# Recognizing a mixed surface on a metagenomic peptidase

A surface that mixes greasy and charged groups poses a double problem: a binder must shield the hydrocarbon from water while leaving the charges solvated or paired. The target here, a peptidase from metagenomes (possibly a single domain of it), presents such a surface to a helical minibinder of 90 residues. All structures are computed, and every effect on binding is a prediction drawn from them, not a measurement.

Target sequence: MRGIAIKQLTECVPGGSEDYRAGYILKFNYDVDAVEQLKKLVPHTHREWHPDAHFWWVSEEYENVLTKMFGNFEALTKWQGKLL

Starting binder: SERELFERAKRALEKVKTFEELRREFRKIAEDAGISPEEFVSHFIMAIFAKASEEELRLLEKYADEGNDEVMEEVRKIFRKIVKRILAAQ

Here is the predicted structure of the unmutated complex.
């Protein structure tokens, strides 16, 4: 009921899309529910799947979605900012 | 190389006393390696989180919201321990 299992990223770095929009390059262990949720919550125009390197790109406009989906996203990005 | 980056990070962690000093050291490491500070810092933090214990992650998540040097000594201890773990695995 509490319902959605919180996931963990194995990689999260700032990076641009193929058309140079700012966002995040993400990796997480294979998880069908996480993939389905990402596709549900982020419009296809604001995400990319890169099968050769096995990562997702998600637009920075959807940081709030990433924060809710991935338990470590907020802490990772806060620490990255703190050390810049 | 990756190993050299973390050796330098370890040395920086041994001498700095503030977040400002740590940021300056990390910027130097990035410049000498020919990469952006953003790229180096992102890589460093991902490696820290990948090798951190559950308790270390909990503390780092807590300290992420505390923006001052009062926690710097605890953060430095945690980072040093994890960096040693990273280097031992290479």
């Amino acid at each position: 009921m509490r319902g959605i299992a919180i996931k963990q990223l194995t990689e999260c770095v700032p990076g641009g899309s193929e058309d140079y929009r700012a966002g995040y390059i993400l990796k997480f262990n294979y998880d069908v529910d996480a993939v389905e949720q990402l596709k549900k919550l982020v419009p296809h125009t604001h995400r990319e799947w890169h099968p050769d390197a096995h990562f997702w790109w998600v637009s920075e406009e959807y940081e709030n979605v990433l924060t809710k989906m991935f338990g470590n996203f907020e802490a990772l990005t806060k620490w990255q900012g703190k050390l810049l | 190389s990756e190993r050299e980056l973390f050796e330098r990070a370890k040395r920086a962690l041994e001498k700095v006393k503030t977040f400002e000093e740590l940021r300056r050291e990390f910027r130097k490491i990035a410049e000498d390696a020919g990469i952006s500070p953003e790229e180096f810092v992102s890589h460093f933090i991902m490696a820290i989180f990948a090798k951190a214990s559950e308790e270390e992650l909990r503390l780092l998540e807590k300290y992420a919201d505390e923006g001052n040097d009062e926690v710097m000594e605890e953060v430095r201890k945690i980072f040093r321990k994890i960096v040693k773990r990273i280097l031992a695995a290479q």

The target's helical Leu76, Trp79 and Leu83 and its terminal Leu84 offer nonpolar surface, with Lys78 and Lys82 alongside and Glu11 on a nearby strand. The starting binder meets them chiefly with its second, third and fourth helices. Each design mutates the binder and is compared with the reference, the best design so far, which is initially the starting binder.

## 1. Positions 23 and 46

With arginine 23 to lysine and methionine 46 to tryptophan, the binder is predicted to grip the target less tightly. In helix 2, Lys23 loses the arginine's hydrogen bond to the backbone of target Lys82. In helix 3, Trp46 adds contact with target Leu9 and a hydrogen bond to the Thr10 backbone. The extra contact brings no net benefit, and the reference stands.

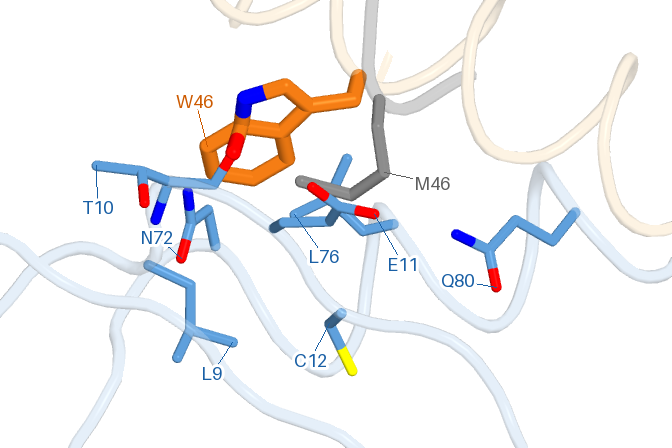
Methionine 46 to tryptophan near target Leu9, Thr10, Glu11 and Leu76, with the old side chain gray, the new one orange and target residues blue. These views use one predicted model apiece and draw its polar contacts as dashes; some don't hold up in repeat predictions, and the text doesn't count them.

## 2. Positions 46 and 66

Combining methionine 46 to serine with glutamate 66 to asparagine likely leaves complex formation about the same. The small Ser46 gives up target Thr10 and Leu76 but still touches Glu11, while Asn66, in a loop, keeps the backbone hydrogen bond to target Lys82. Methionine's nonpolar reach seems to contribute little. Neither mutation is retained.

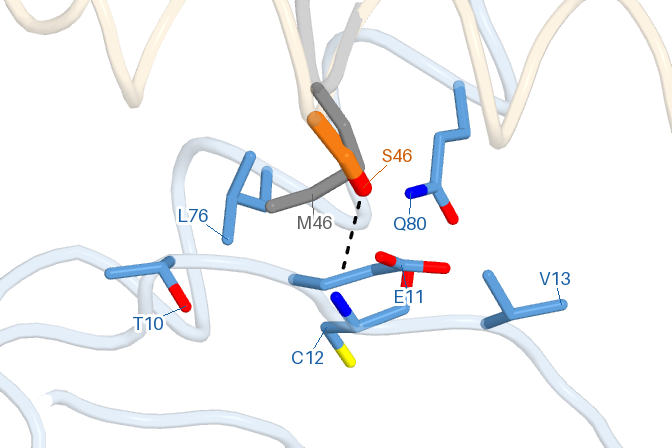
Methionine 46 to serine beside target Thr10, Glu11 and Leu76.

## 3. Positions 23 and 64

In this model, arginine 23 to glutamate and alanine 64 to arginine appear to leave the binder no better or worse at binding. Glu23 loses the hydrogen bond to target Lys82. Arg64, in helix 4, extends to that lysine but brings its positive charge close to target Lys78. Gains and losses may cancel, and the reference is unchanged.

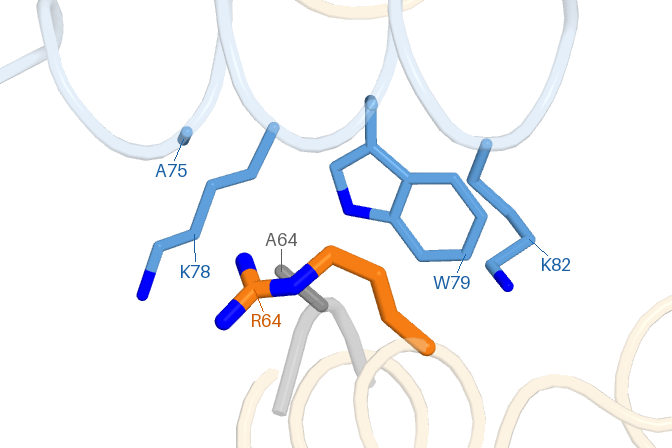
Alanine 64 to arginine among target Lys78, Trp79 and Lys82.

## 4. Positions 45 and 46

When isoleucine 45 to valine and methionine 46 to leucine enter the binder, predicted affinity holds. The shorter Val45 loses target Leu83, which binder Phe79 now touches, and Leu46 loses target Thr10. Both substitutions preserve hydrophobic character, plausibly explaining the tolerance. Neither is carried forward.

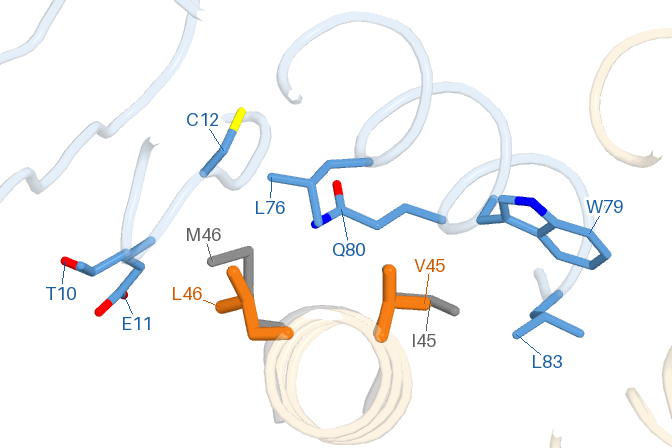
Isoleucine 45 to valine and methionine 46 to leucine near target Glu11, Leu76, Trp79 and Leu83.

## 5. Positions 19 and 45

The computed outcome of phenylalanine 19 to proline with isoleucine 45 to glutamate is essentially no change. Pro19, in helix 2, gives up target Trp79 and Lys82, and Glu45 only grazes the patch that isoleucine covered. New hydrogen bonds form elsewhere, to target Asn72 and Leu84, but the contacts do not readily explain such tolerance. The reference stays.

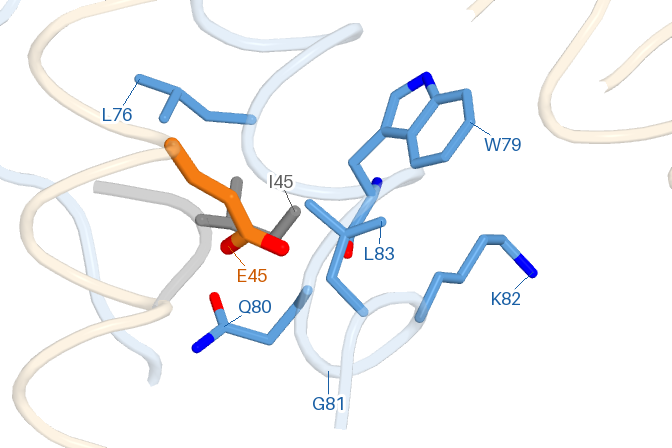
Isoleucine 45 to glutamate facing target Leu76, Trp79, Gln80 and Leu83.

## 6. Positions 38 and 49

Due to glutamate 38 to asparagine and phenylalanine 49 to arginine, the predicted interaction is severely undermined. In the reference, these helix 3 residues rest against target Leu84 and against Ala75, Leu76 and Trp79, respectively. The mutant cannot be placed reliably on the target. A bulky cation may suit that nonpolar patch poorly, though either mutation could be responsible, and both are discarded.

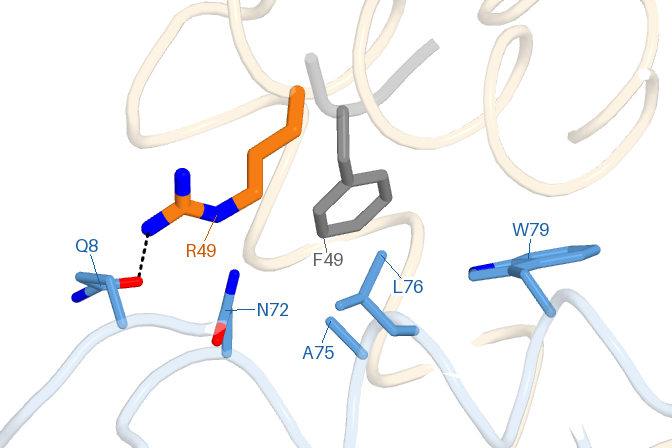
Phenylalanine 49 to arginine near target Ala75, Leu76 and Trp79.

## 7. Positions 60 and 64

The form carrying leucine 60 to alanine and alanine 64 to valine is predicted to grip about as tightly as the reference. Both helix 4 positions still touch target Trp79, and Ala60 preserves the backbone hydrogen bond to it, a bond that needs no particular side chain. The pair is not adopted.

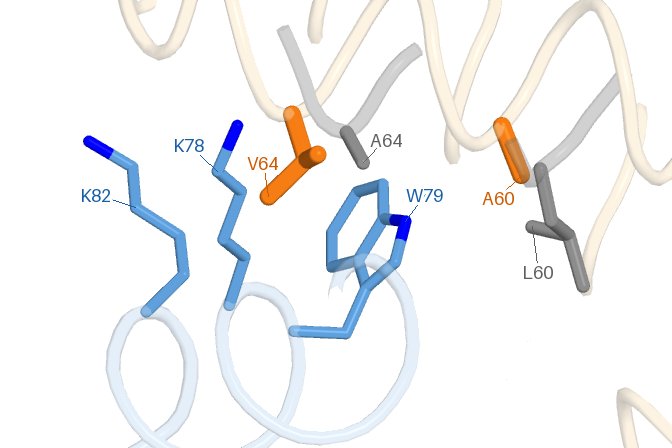
Leucine 60 to alanine and alanine 64 to valine beside target Lys78, Trp79 and Lys82.

## 8. Positions 41 and 65

Pairing valine 41 to histidine with aspartate 65 to tyrosine likely disfavors complex formation. His41, in helix 3, loses target Gln80 and sets a polar ring against Leu83 and Leu84. Tyr65, in helix 4, trades the salt bridge with target Lys78 for a hydrogen bond to Glu74. Either change could be costly, and the reference stands.

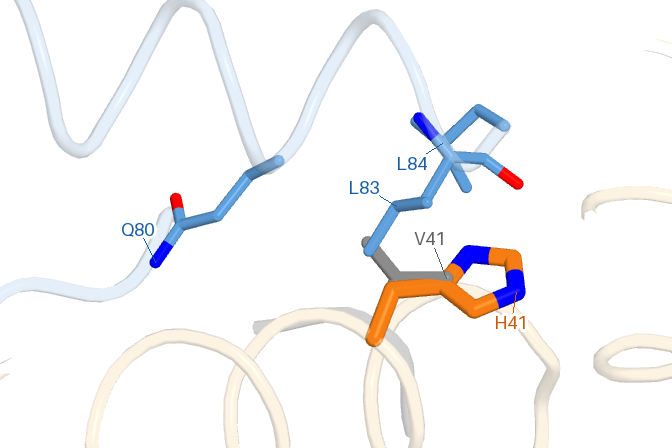
Valine 41 to histidine against target Gln80, Leu83 and Leu84.

## 9. Positions 42 and 49

In this model, serine 42 to proline and phenylalanine 49 to aspartate leave binding roughly where it was. Pro42, in helix 3, settles against target Val13 and Gln80, which serine only skimmed. Asp49 loses target Ala75 and Trp79 but hydrogen-bonds to Asn72. These new contacts may offset the missing ring. Neither mutation is kept.

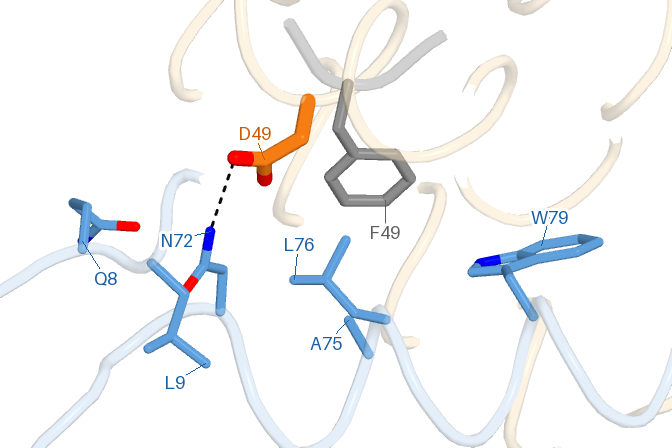
Phenylalanine 49 to aspartate near target Asn72, Leu76 and Trp79.

## 10. Positions 22 and 66

On introducing leucine 22 to phenylalanine and glutamate 66 to glutamine, modelled affinity holds. Phe22, in helix 2, meets target Leu83 as leucine did, and Gln66 maintains the backbone hydrogen bond to target Lys82. As in design 2, the charge at position 66 seems dispensable. The reference is unchanged.

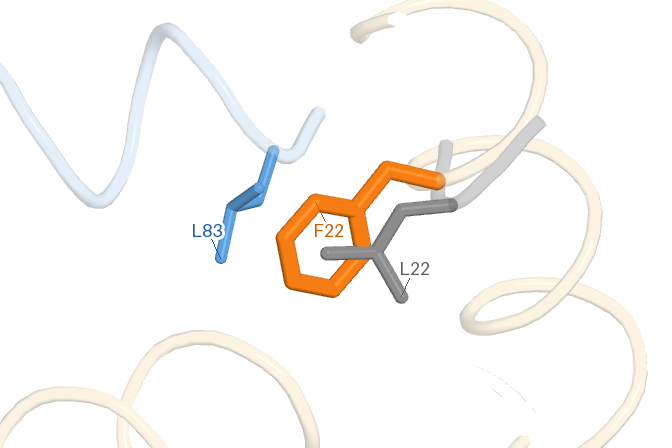
Leucine 22 to phenylalanine beside target Leu83.

## 11. Positions 23 and 42

The predicted outcome of arginine 23 to isoleucine with serine 42 to tyrosine is an improvement. Ile23 keeps only its contact with target Leu83, whereas Tyr42 spreads across target Val13, Pro14, Gln80 and Leu84. The ring plausibly covers surface that serine left open, although its effect is not isolated. This design becomes the reference.

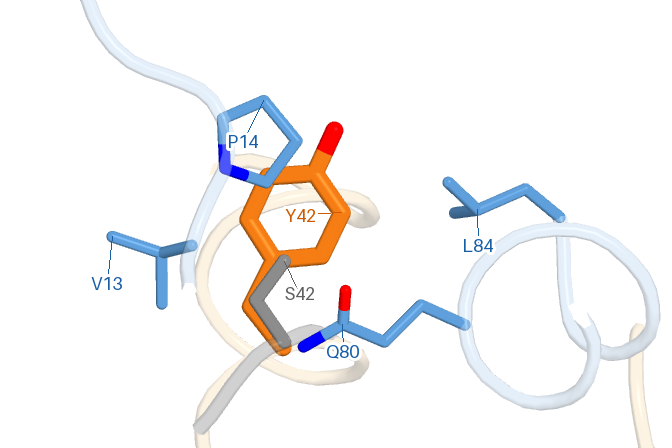
Serine 42 to tyrosine among target Val13, Pro14, Gln80 and Leu84.

## 12. Positions 23 and 42

Due to isoleucine 23 to tyrosine and tyrosine 42 to histidine, the modelled interaction is undermined. Tyr23 scarcely reaches target Leu83, and the smaller, more polar His42 loses target Leu84. Binder Arg27 also loses a hydrogen bond to the Leu84 backbone. A looser hold on the target's tail is a reasonable explanation. Ile23 and Tyr42 remain.

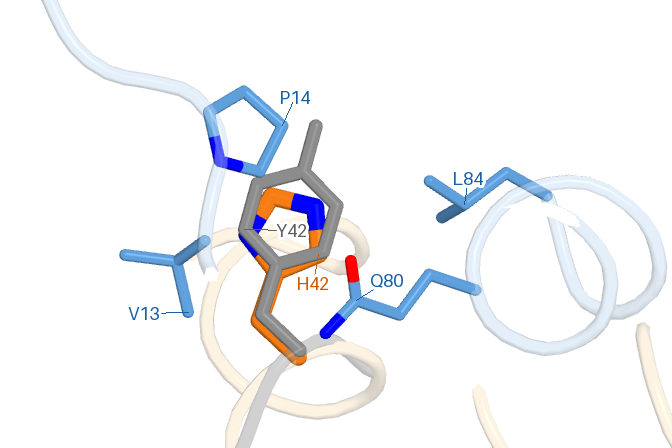
Tyrosine 42 to histidine near target Val13, Pro14, Gln80 and Leu84.

## 13. Positions 38 and 49

With glutamate 38 to tyrosine and phenylalanine 49 to methionine, the binder is predicted to grip far less tightly. Tyr38 still meets target Leu84, and Met49 still meets target Ala75, Leu76 and Trp79. Binder Ala64 loses a backbone hydrogen bond to target Lys82, but the contacts hardly account for so large a fall. The reference stands.

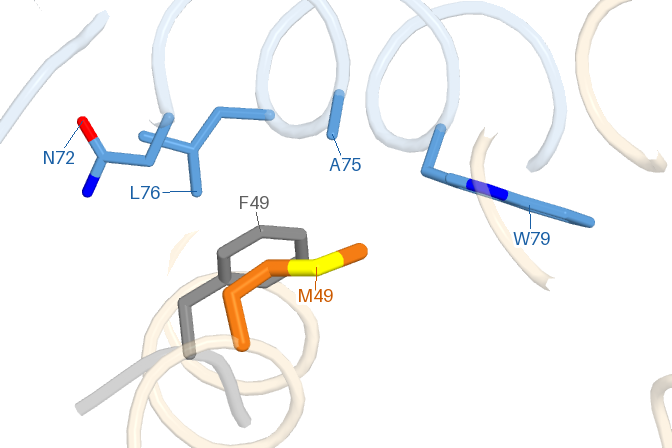
Phenylalanine 49 to methionine against target Ala75, Leu76 and Trp79.

## 14. Positions 46 and 49

Combining methionine 46 to tryptophan with phenylalanine 49 to arginine likely disfavors complex formation strongly. In the reference, Met46 touches target Glu11 and Cys12, and Phe49 covers the patch around Leu76. The mutant yields no trustworthy bound arrangement. Each substitution has already appeared in a weaker design, so both are suspect, and neither is retained.

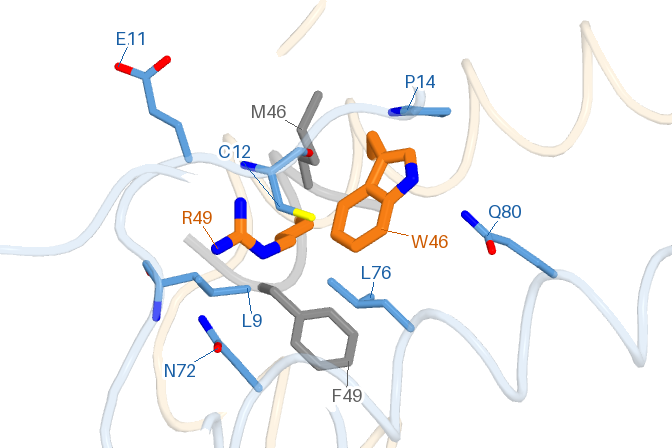
Methionine 46 to tryptophan and phenylalanine 49 to arginine near target Glu11, Cys12, Asn72 and Leu76.

## 15. Positions 46 and 67

In this model, methionine 46 to lysine and glycine 67 to lysine appear to leave the binder better at binding. Lys46 forms a salt bridge with target Glu11, a pairing unavailable to the neutral residues tried there. Lys67, in the loop, has no lasting contact with the target, although its neighbors Glu66 and Asn68 gain hydrogen bonds to target Lys82. Either effect may contribute, and both mutations enter the reference.

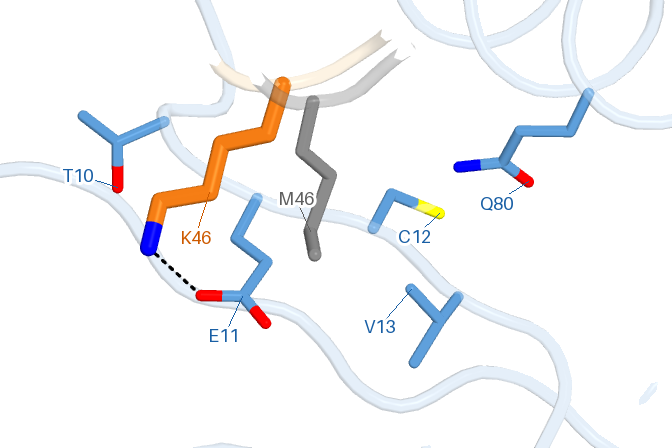
Methionine 46 to lysine beside target Thr10, Glu11 and Cys12.

## 16. Positions 60 and 63

When leucine 60 to alanine and tyrosine 63 to tryptophan are introduced, predicted affinity falls sharply. Ala60 loses the backbone hydrogen bond to target Trp79 and nearly all contact with it. Trp63, also in helix 4, loses even tyrosine's faint touch, and binder Asn68 releases its hydrogen bond to target Lys82. Because Ala60 is tolerated in design 7, suspicion falls on Trp63 or the combination, though the background also differs. Both are discarded.

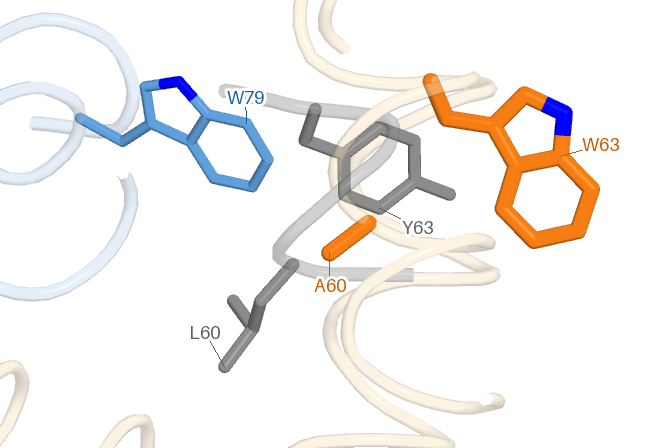
Leucine 60 to alanine and tyrosine 63 to tryptophan around target Trp79.

## 17. Positions 42 and 46

The computed outcome of tyrosine 42 to serine with lysine 46 to methionine is a large loss. Ser42 gives up target Pro14 and Gln80, while Met46 exchanges the salt bridge to target Glu11 for contact with Thr10 and Leu76. Restoring these starting residues while Ile23 and Lys67 stay shows the joint value of Tyr42 and Lys46 in the model, without dividing the credit. Both remain in the reference.

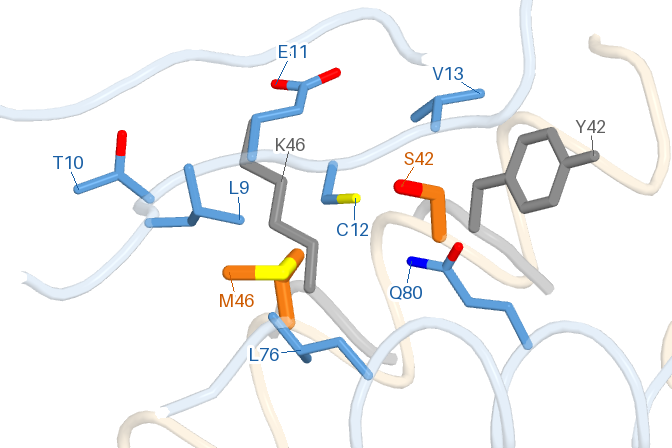
Tyrosine 42 to serine and lysine 46 to methionine near target Glu11, Val13, Leu76 and Gln80.

## 18. Positions 37 and 64

Due to proline 37 to alanine and alanine 64 to lysine, the predicted interaction is reinforced. Ala37, in helix 3, remains marginal to target Leu84. Lys64 keeps alanine's contacts and extends to target Glu74 and Ala75. Its flexible chain may lie along the helix with the charge toward the acidic Glu74, which neither arginine nor valine reached, although no salt bridge is seen and Ala37 could also contribute. This design becomes the reference.

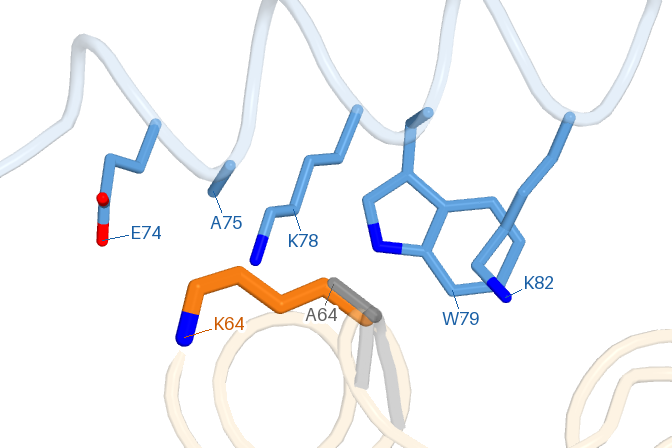
Alanine 64 to lysine along target Glu74, Ala75, Lys78, Trp79 and Lys82.

## 19. Positions 68 and 79

The form carrying asparagine 68 to aspartate and phenylalanine 79 to tryptophan is predicted to grip far less tightly. Both sit in helix 5. Asp68 loses the hydrogen bond to target Lys82 despite its complementary charge, and the binder's new tryptophan touches target Leu83 instead of target Trp79. The larger ring may disturb the fit, but the two effects cannot be separated. Neither mutation is kept.

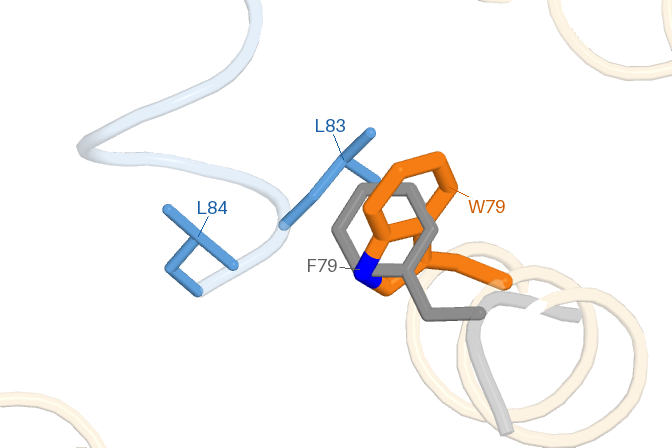
Phenylalanine 79 to tryptophan near target Leu83 and Leu84, with the old binder laid onto the new pose.

## What the target asks of a binder

The best overall is design 18, predicted to bind far better than the starting binder, with a confidently modelled interface. It carries Ile23, Ala37, Tyr42, Lys46, Lys64 and Lys67.

Final binder: SERELFERAKRALEKVKTFEELIREFRKIAEDAGISAEEFVYHFIKAIFAKASEEELRLLEKYKDEKNDEVMEEVRKIFRKIVKRILAAQ

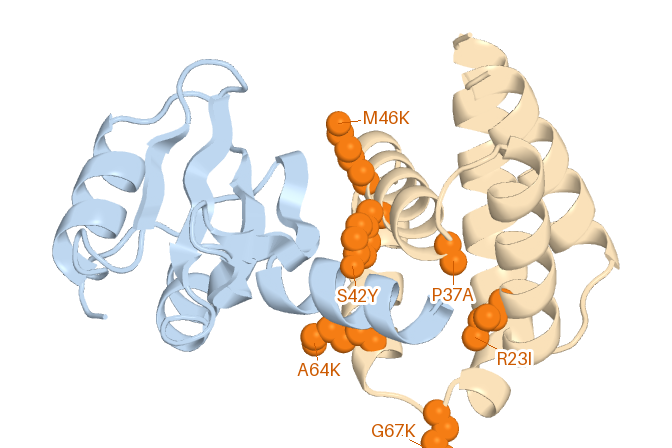
The whole final complex, with the target pale blue, the binder pale orange and the side chains that differ from the start as orange spheres.

The predictions favor a largely nonpolar enclosure for the target's Trp79 and Leu83. Binder Phe19, Ile45, Phe49, Leu60, Tyr63, Val75 and Phe79 surround the tryptophan, while Leu22, Ile23, Phe26, Val41 and Phe44 help cover the leucine. This core tolerates some substitution, even at positions 19, 45 and 49, but no change at those positions yields a predicted gain.

The favored additions lie at the rim: an aromatic ring at binder position 42 over target Val13, Pro14 and Gln80, a cation at 46 paired with target Glu11, and a lysine at 64 reaching toward target Glu74. The preferred design also keeps Asp65 paired with target Lys78, and hydrogen bonds to target Lys82 from Asn68 and the backbone at 64 and 66.

The predictions discourage tryptophan at binder positions 46, 63 and 79, arginine or methionine at 49, histidine at 41 or 42, and replacement of Glu38, Asp65 or Asn68. Since every mutation is tested with a partner, these cautions are inferences from pairs. On the whole, the modelled target prefers a well-covered hydrophobic center, edged with side chains that match its local shape and charge.